Designing a nanobody against an archaeal RNase III domain protein

A phenylalanine on one of the target's helices offers a broad, nonpolar ring at a site that also holds charged side chains and stretches of loop. The target is an RNase III domain-containing protein from Candidatus Marsarchaeota group 2, possibly just one domain of it, and the binder is a nanobody of 121 residues.

Target sequence: MSAKPIFLDKKYTVVGDAVLNAAATLSTVAVGHPKSIRVKNRVLSQAFKRLDIAKPPHHDSHVLAEMYEGLVGFAYLDLGISFESLTSNLLEQIKNGHKEEEVYTEFLKTLFEEVKRKV

Starting nanobody: EVQLLESGGGLVQPGGSLRLSCAASGFTEKYYLDSWVRQAPGKGPEWVSGISNKGDIIYYADSVKGRFTISRDNSKNTLYLQMNSLRAEDTAVYYCARSDVFGTGGEFDYRGQGTLVTVSS

Computed backbone of the complex, before any changes:
């Protein structure tokens, strides 16, 4: 017995995948080291695992990575959190000297606090 | 105060139809998921269907796809479940439930008292 989170819907996960990787790519340009970025599923799933939110009963690494992308997509499409805001969040985590895994963990935590305030 | 109130249950023959209603009041959230959950005698709860606050995202359990239709009327703050082609195994107490958009692992923030549906000759 479990409801699916609304942001696991494909509408959100597809958009979130695109928006997240675009923000990541743009952040490399902003710091002077341009590079095309596709964030690894393992990075996303580990970051989502650390988030203080209930997980689906039958989750694996792929599902958690989709939930990460879905949350980004929901924030963008429904809550009006702009691409510029997402990029600024990511840049802040990079500027804080975080390693890659921590960058996406802190990005997600910051985004989640903003999402909670807007829903 | 927050309330969910189910209605529309009753006794129906196999192949028949019923429409359940769930009236919601006292809620202030802008984003949420509404669900129907049922519990048959001697069994655990089974999630049946869900619908987002805007009605644009709809989910069904495989056991009811093609037979049940979830809907909402936001002008009345009311959730519906149209149940067609009813079978004996659909006999259960049906609850409406509301959760945040996160859908949180089978936990619901609020649940009604339930309405009994009995499918029997």
């Amino acid at each position: 017995m479990s409801a699916k989170p609304i942001f696991l819907d494909k509408k959100y996960t597809v958009v979130g995948d695109a928006v997240l990787n675009a923000a990541a790519t743009l952040s490399t340009v902003a710091v002077g080291h341009p590079k095309s970025i596709r964030v690894k599923n393992r990075v996303l799933s580990q970051a989502f695992k650390r988030l203080d939110i209930a997980k689906p009963p039958h989750h694996d690494s792929h599902v958690l990575a989709e939930m990460y992308e879905g949350l980004v997509g929901f924030a963008y499409l429904d809550l009006g959190i702009s691409f510029e805001s997402l990029t600024s969040n990511l840049l802040e985590q990079i500027k804080n000297g975080h390693k890659e895994e921590e960058v996406y963990t802190e990005f997600l935590k910051t985004l989640f606090e903003e999402v909670k305030r807007k829903v | 105060e927050v309330q969910l109130l189910e209605s529309g249950g009753g006794l129906v023959q196999p192949g028949g139809s019923l429409r359940l209603s769930c009236a919601a009041s006292g809620f202030t959230e802008k984003y949420y998921l509404d669900s129907w959950v049922r519990q048959a005698p001697g069994k655990g709860p089974e999630w049946v269907s869900g619908i987002s606050n805007k009605g644009d995202i709809i989910y069904y359990a495989d056991s009811v796809k093609g037979r049940f239709t979830i809907s909402r009327d936001n002008s009345k703050n009311t959730l519906y479940l149209q149940m067609n082609s009813l079978r004996a195994e659909d006999t259960a107490v049906y609850y409406c439930a509301r959760s945040d958009v996160f859908g949180t692992g089978g936990e619901f923030d609020y649940r009604g008292q339930g309405t009994l549906v009995t499918v029997s000759s």

All structures and binding outcomes here are computed, not measured. Numbering runs sequentially along each chain, with no antibody scheme, which makes that phenylalanine target F74. Mutations are always in the binder, whose three binding loops are CDR1, CDR2 and CDR3. Each variant is built from, and compared with, the best design so far, called the reference. The first reference is the starting nanobody, which cannot be placed reliably on the target.

1. Q: What would you expect D56T, F102M and G103K to do to the strength of binding? A: Weaken it, according to the prediction. The mutations remove a negative charge from CDR2 and, in CDR3, replace a ring with a flexible chain and add a positive charge. Neither design has a dependable pose, so contacts cannot explain the result.

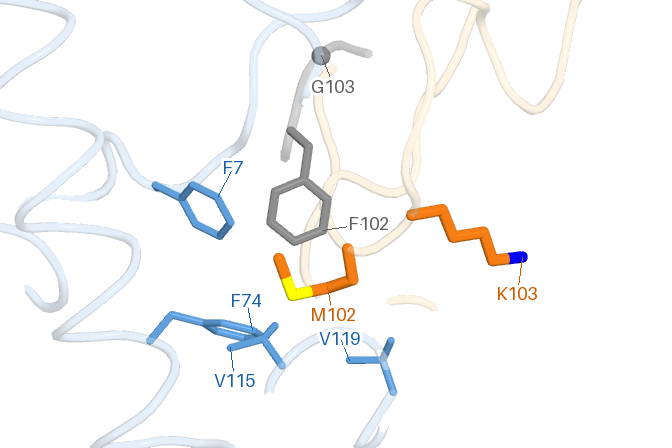
F102M and G103K near target F7, F74, V115 and V119, with the old binder laid onto the new pose, old side chains in gray, new ones in orange and target residues in blue. Here and below, any dashes link polar atoms that lie close in one sampled model; a bond that most other predictions lack is treated as absent in the text.

2. Q: Compared with the reference, does the I57K variant have improved binding? A: No, predicted binding declines. A branched hydrophobic side chain in CDR2 becomes long and charged, but its partners are uncertain both before and after.

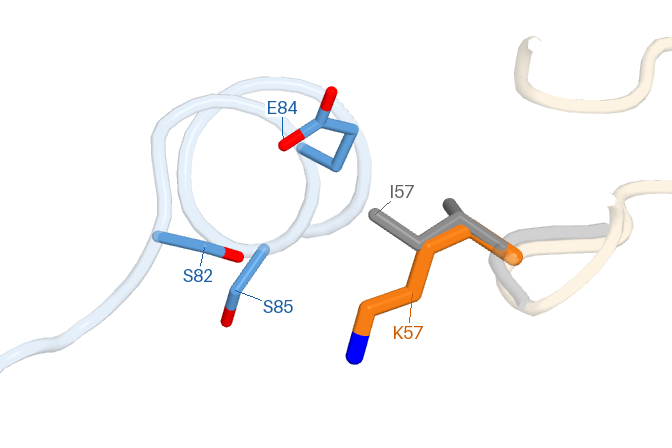
I57K with target S82, E84 and S85, the old binder laid onto the new pose.

3. Q: Briefly, what do D56E, V101R and T104V do to binding? A: They are predicted to impair it. The CDR2 acid lengthens, while CDR3 gains a charge and loses a hydroxyl. The binder's placement remains unresolved, and no single mutation can be blamed.

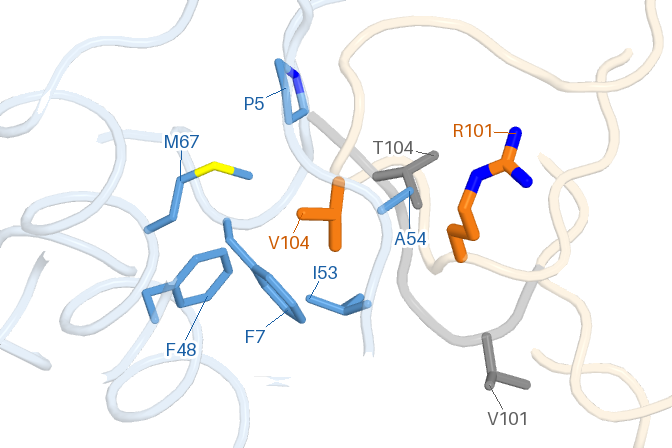
T104V and V101R with target P5, F7, F48, I53, A54 and M67, the old binder laid onto the new pose.

4. Q: Does the V101W variant bind more tightly than the reference? A: No, less tightly in the model. Tryptophan gives CDR3 much more nonpolar surface, but no trustworthy pose emerges to show where that surface goes.

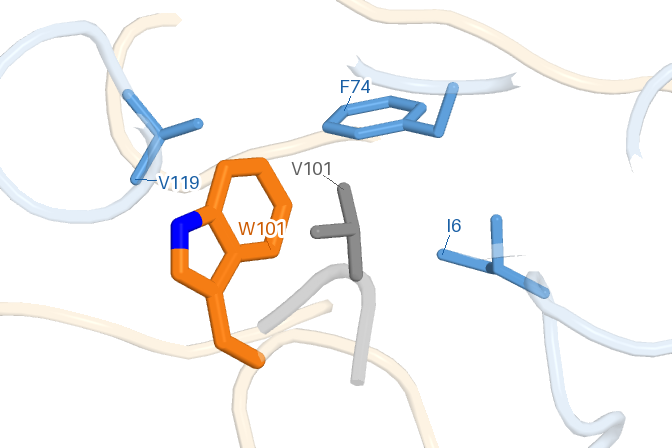
V101W with target I6, F74 and V119.

5. Q: Does K54R cost anything in binding? A: Yes, some predicted binding is lost. This CDR2 mutation keeps the positive charge and spreads it over a larger group. With both poses uncertain, the cause is unclear, and the starting nanobody remains the reference.

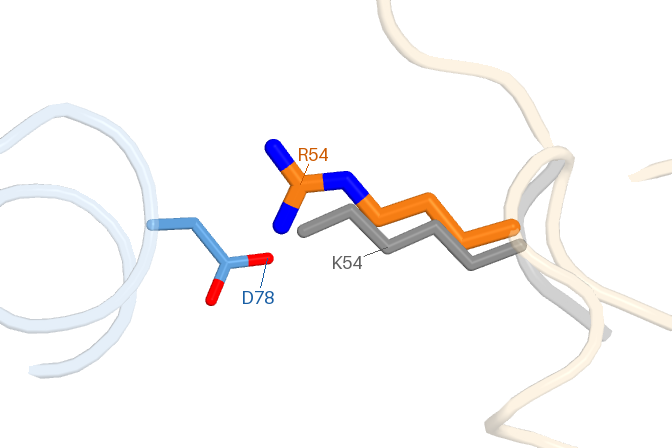
K54R with target D78.

6. Q: After the S52N mutation, does binding go down? A: No, predicted binding goes up, and by a lot. The binder now has a well-defined pose, in which N52 of CDR2 lightly brushes target I6 and Y12. Such faint contact hardly explains the gain, although the amide may help shape the loop. This variant becomes the reference.

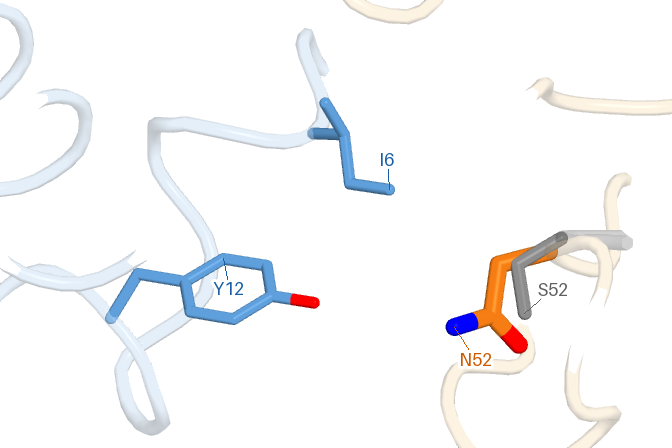
S52N with target I6 and Y12.

7. Q: What would you expect F102W and G106H to do to binding? A: The prediction is that they weaken it greatly. In the reference CDR3, F102 nestles among target F7, I53, F112, V115, K116 and V119, while G106 grazes target M1. The variant can no longer be placed reliably. Tryptophan may be too large for that mostly hydrophobic pocket, though the histidine could also be responsible.

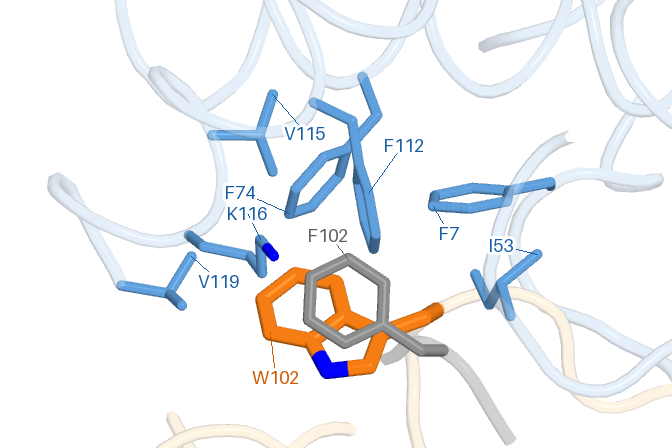
F102W with target F7, I53, F74, F112, V115, K116 and V119.

8. Q: Against the reference, does the variant with K30R, N53S and Y59Q show improved binding? A: Yes, computed binding improves. In CDR2, Y59 lies against target K4 and D9 and hydrogen-bonds to D9, whereas Q59 stays against K4 and bonds to its backbone. Binder positions 30 and 53 have no lasting target contact in either design, and binder W47 and F108 lose their contact with target M1. The backbone bond is a plausible contributor, but this variant does not isolate it. All three mutations are carried forward.

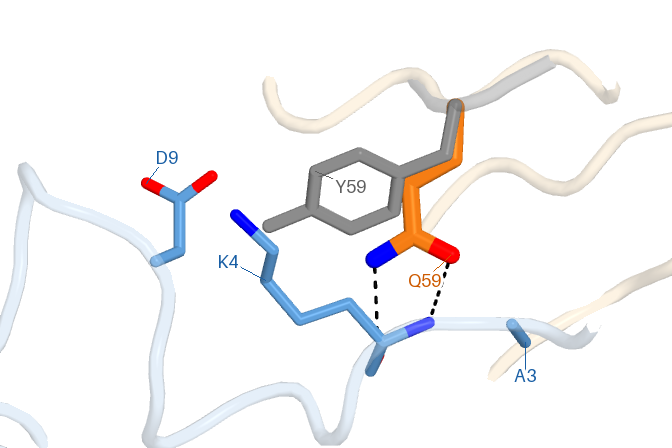
Y59Q with target A3, K4 and D9.

9. Q: In short, how do K54P and D109A affect binding? A: They improve it in the prediction. K54 of CDR2 sits close to target K11, a like charge, while P54 is neutral and just reaches target D78. Position 109 in CDR3 makes no consistent contact either way. Relief of repulsion or a stiffer loop may help, although D109A could contribute indirectly. Both mutations join the reference.

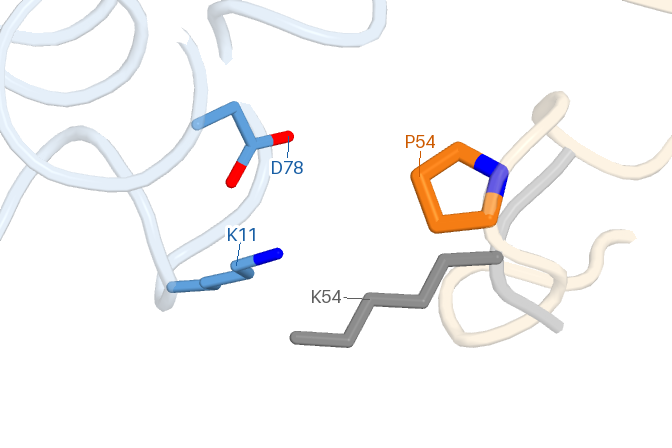
K54P with target K11 and D78.

10. Q: Does the variant with P54K, Q59Y and G105S bind more tightly than the reference? A: No, it is predicted to bind far less tightly. It restores the lysine that lay near target K11, removes the glutamine bonded to target K4, and enlarges a CDR3 glycine that skims target A3. No reliable pose remains, so the share of each mutation is unknown.

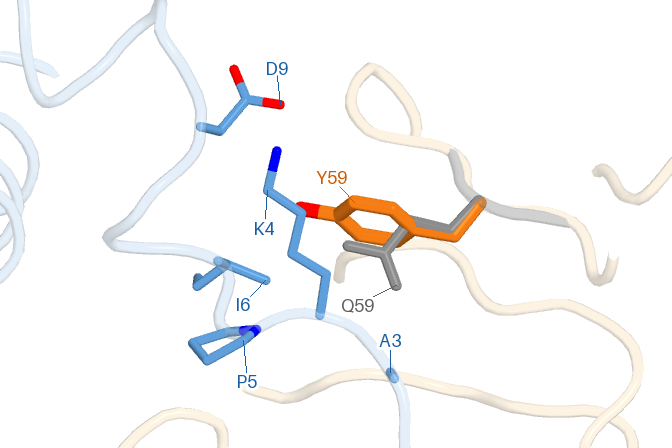
Q59Y with target A3, K4, P5, I6 and D9, the variant laid onto the earlier design's pose.

11. Q: Do E29L and Q59Y cost anything in binding? A: No, predicted binding holds about level. Position 29 in CDR1 rests on target V119 as either residue, and binder Y59 trades the bond to the target K4 backbone for one to D9. Binder R30 and F102 gain hydrogen bonds to the backbones of target K118 and A54, respectively, while binder T104 loses contact with target P5, A54 and K55. Gains and losses may cancel, and the reference is unchanged.

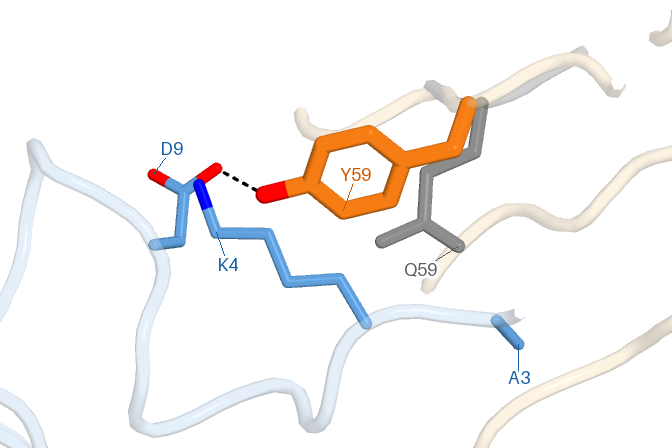
Q59Y with target A3, K4 and D9.

12. Q: After Q59Y alone, does binding go down? A: Yes, it goes down in the model. Tyrosine again leans on target K4 and bonds to target D9 in place of the K4 backbone, and binder F108 gains contact with target M1. Glutamine's backbone bond thus appears to be the more valuable one. The result also suggests that E29L offsets the tyrosine in the previous variant.

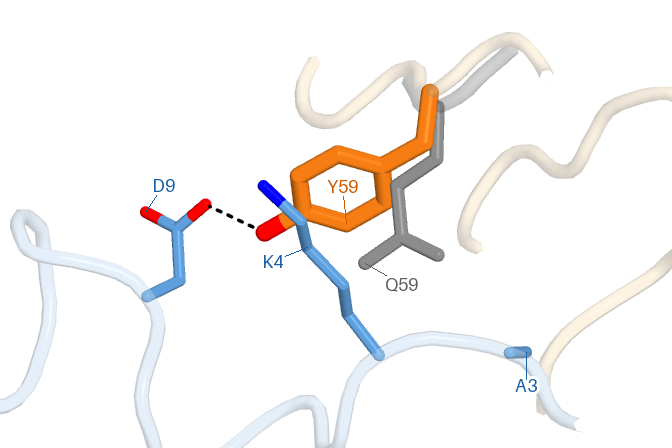
Q59Y beside target A3, K4 and D9.

13. Q: What would you expect I57E to do to binding, if anything? A: It is predicted to weaken binding severely. I57 in CDR2 lies against target D9 and Y12, and with glutamate there the binder has no dependable placement. The likely reason is that a nonpolar contact with the tyrosine ring is lost while a negative charge arrives beside an aspartate.

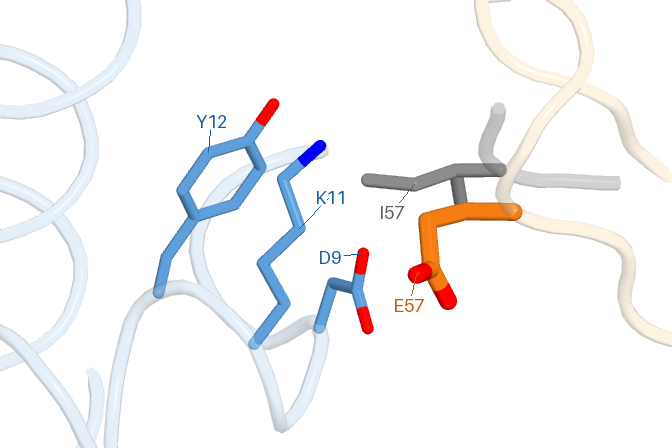
I57E with target D9, K11 and Y12.

14. Q: Compared with the reference, is binding improved by Y31V, L33M and T104A? A: No, modelled binding declines sharply. Y31 in CDR1 contacts target F74, D78, L79 and V119 and hydrogen-bonds to the D78 backbone, whereas the smaller valine keeps only F74. Binder position 33 meets target I6 as either residue. T104 in CDR3 covers target P5, A54, K55 and P56, but alanine holds none of them, and the pose shifts. Lost contact at both 31 and 104 plausibly matters, in unknown proportions.

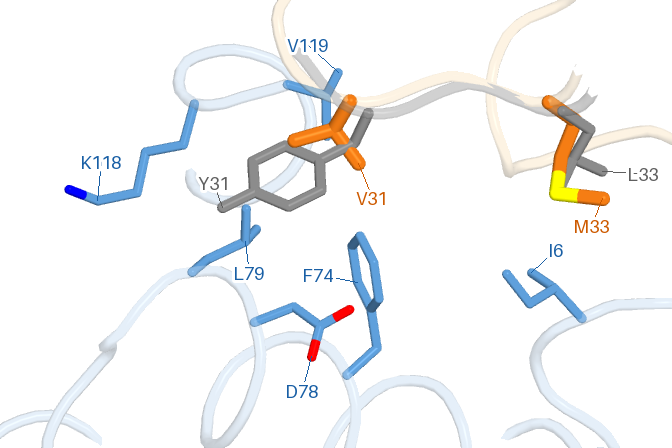
Y31V and L33M with target I6, F74, D78, L79, K118 and V119.

15. Q: Briefly, what does G106M do to binding? A: It has essentially no predicted effect. Neither glycine nor methionine at this CDR3 position engages the target steadily, which may be why the added bulk is tolerated. The reference keeps its glycine.

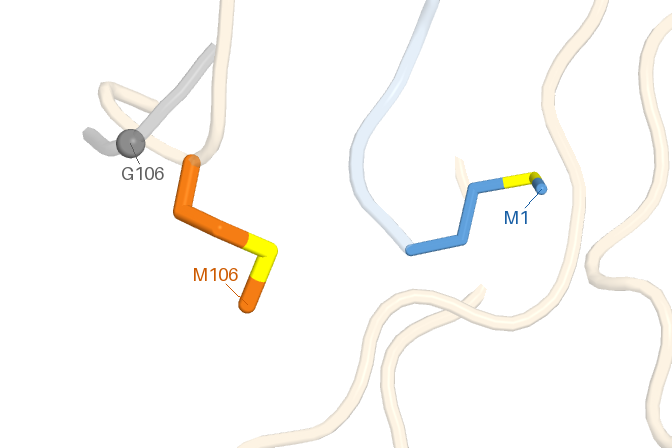
G106M with target M1.

16. Q: Does the I57L variant bind more tightly than the reference? A: No, less tightly by the prediction. Leucine keeps isoleucine's contacts with target D9 and Y12 and adds target I6 and K11. Elsewhere, binder R30 gains a bond to the target K118 backbone, and binder T104 loses target P5. The contacts do not clearly explain the decline, but isoleucine's branching close to the backbone may fit better.

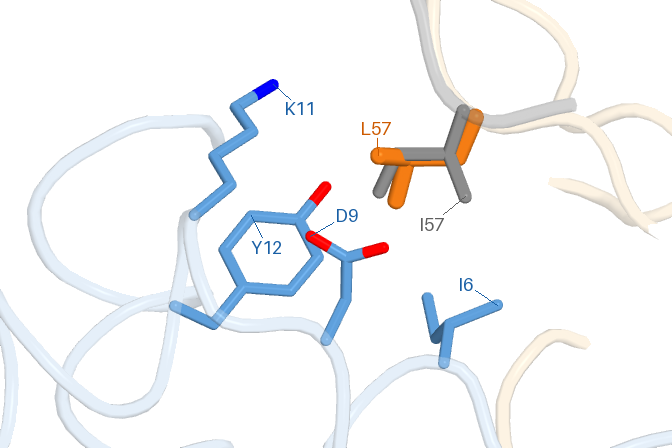
I57L with target I6, D9, K11 and Y12.

17. Q: Do Y31K, N52R and Q59D cost anything in binding? A: Yes, a great deal of predicted binding is lost. The mutations replace the ring lying against target F74, the asparagine beside target Y12 and the glutamine bonded to target K4, and the pose becomes uncertain. Charged groups are costly to bury without a partner, so any of the three could be at fault.

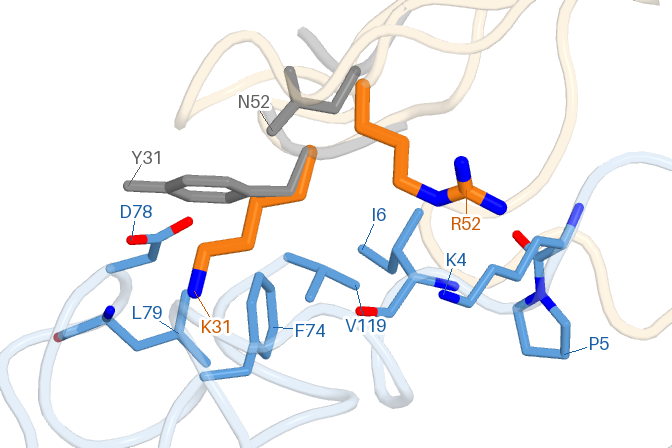
Y31K and N52R with target K4, P5, I6, F74, D78, L79 and V119, the variant laid onto the earlier design's pose.

18. Q: After the G103V mutation, does binding go down? A: Yes, computed binding falls steeply. G103 in CDR3 makes only glancing contact with target P5. Valine finds no stable partner, and neighbouring binder T104 loses target A54. Glycine allows backbone angles that valine resists, so the loop probably needs it to position F102 and T104.

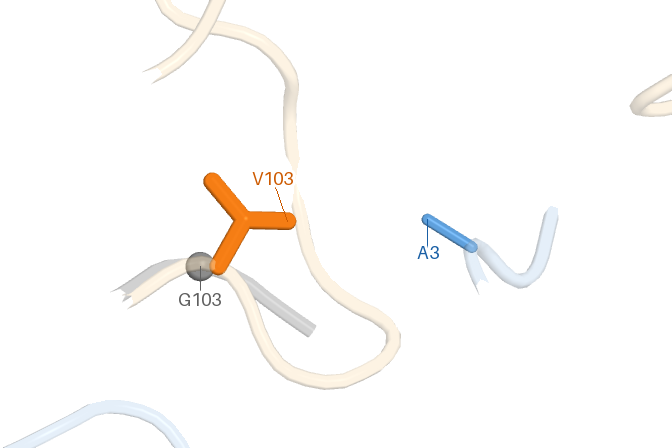
G103V with target A3.

The best design overall is variant 9, which carries K30R, S52N, N53S, K54P, Y59Q and D109A. It is predicted to bind far better than the starting nanobody, and its interface is modelled with confidence.

Final nanobody: EVQLLESGGGLVQPGGSLRLSCAASGFTERYYLDSWVRQAPGKGPEWVSGINSPGDIIQYADSVKGRFTISRDNSKNTLYLQMNSLRAEDTAVYYCARSDVFGTGGEFAYRGQGTLVTVSS

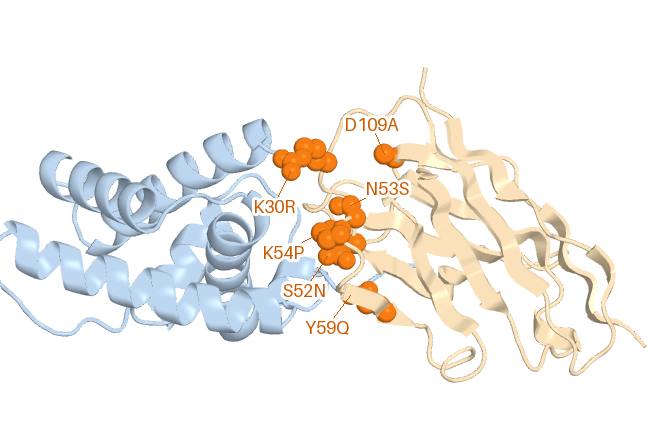
The whole final complex, with the target in pale blue, the binder in pale orange and side chains that differ from the start as orange spheres.

The predictions favor a binder with two aromatic anchors. F102 occupies the pocket formed by target F7, I53, F112, V115, K116 and V119, and Y31 spans target F74, D78, L79 and V119 while bonding to the D78 backbone. Around them, binder V101 meets target F74, E29 meets target V119, L33 meets target I6, and framework W47 rests on target S2 and A3. In CDR3, glycine is favored at 103, next to the threonine at 104 that lies on target P5 and the loop from A54 to P56.

In CDR2, the predictions favor asparagine over serine at 52, isoleucine at 57 against target D9 and Y12, and glutamine at 59 to reach the backbone of target K4. Binder D56 forms a salt bridge with target K11, and the best design has a neutral proline nearby at 54, although that mutation is never tested alone.

The clearest things to avoid, by the predictions, are an acid at binder position 57 and valine in place of G103, with smaller penalties for leucine at 57 or tyrosine alone at 59. A positive charge at 54 also looks unhelpful. Replacing Y31, F102 or T104 looks risky, though that evidence comes only from combined mutations.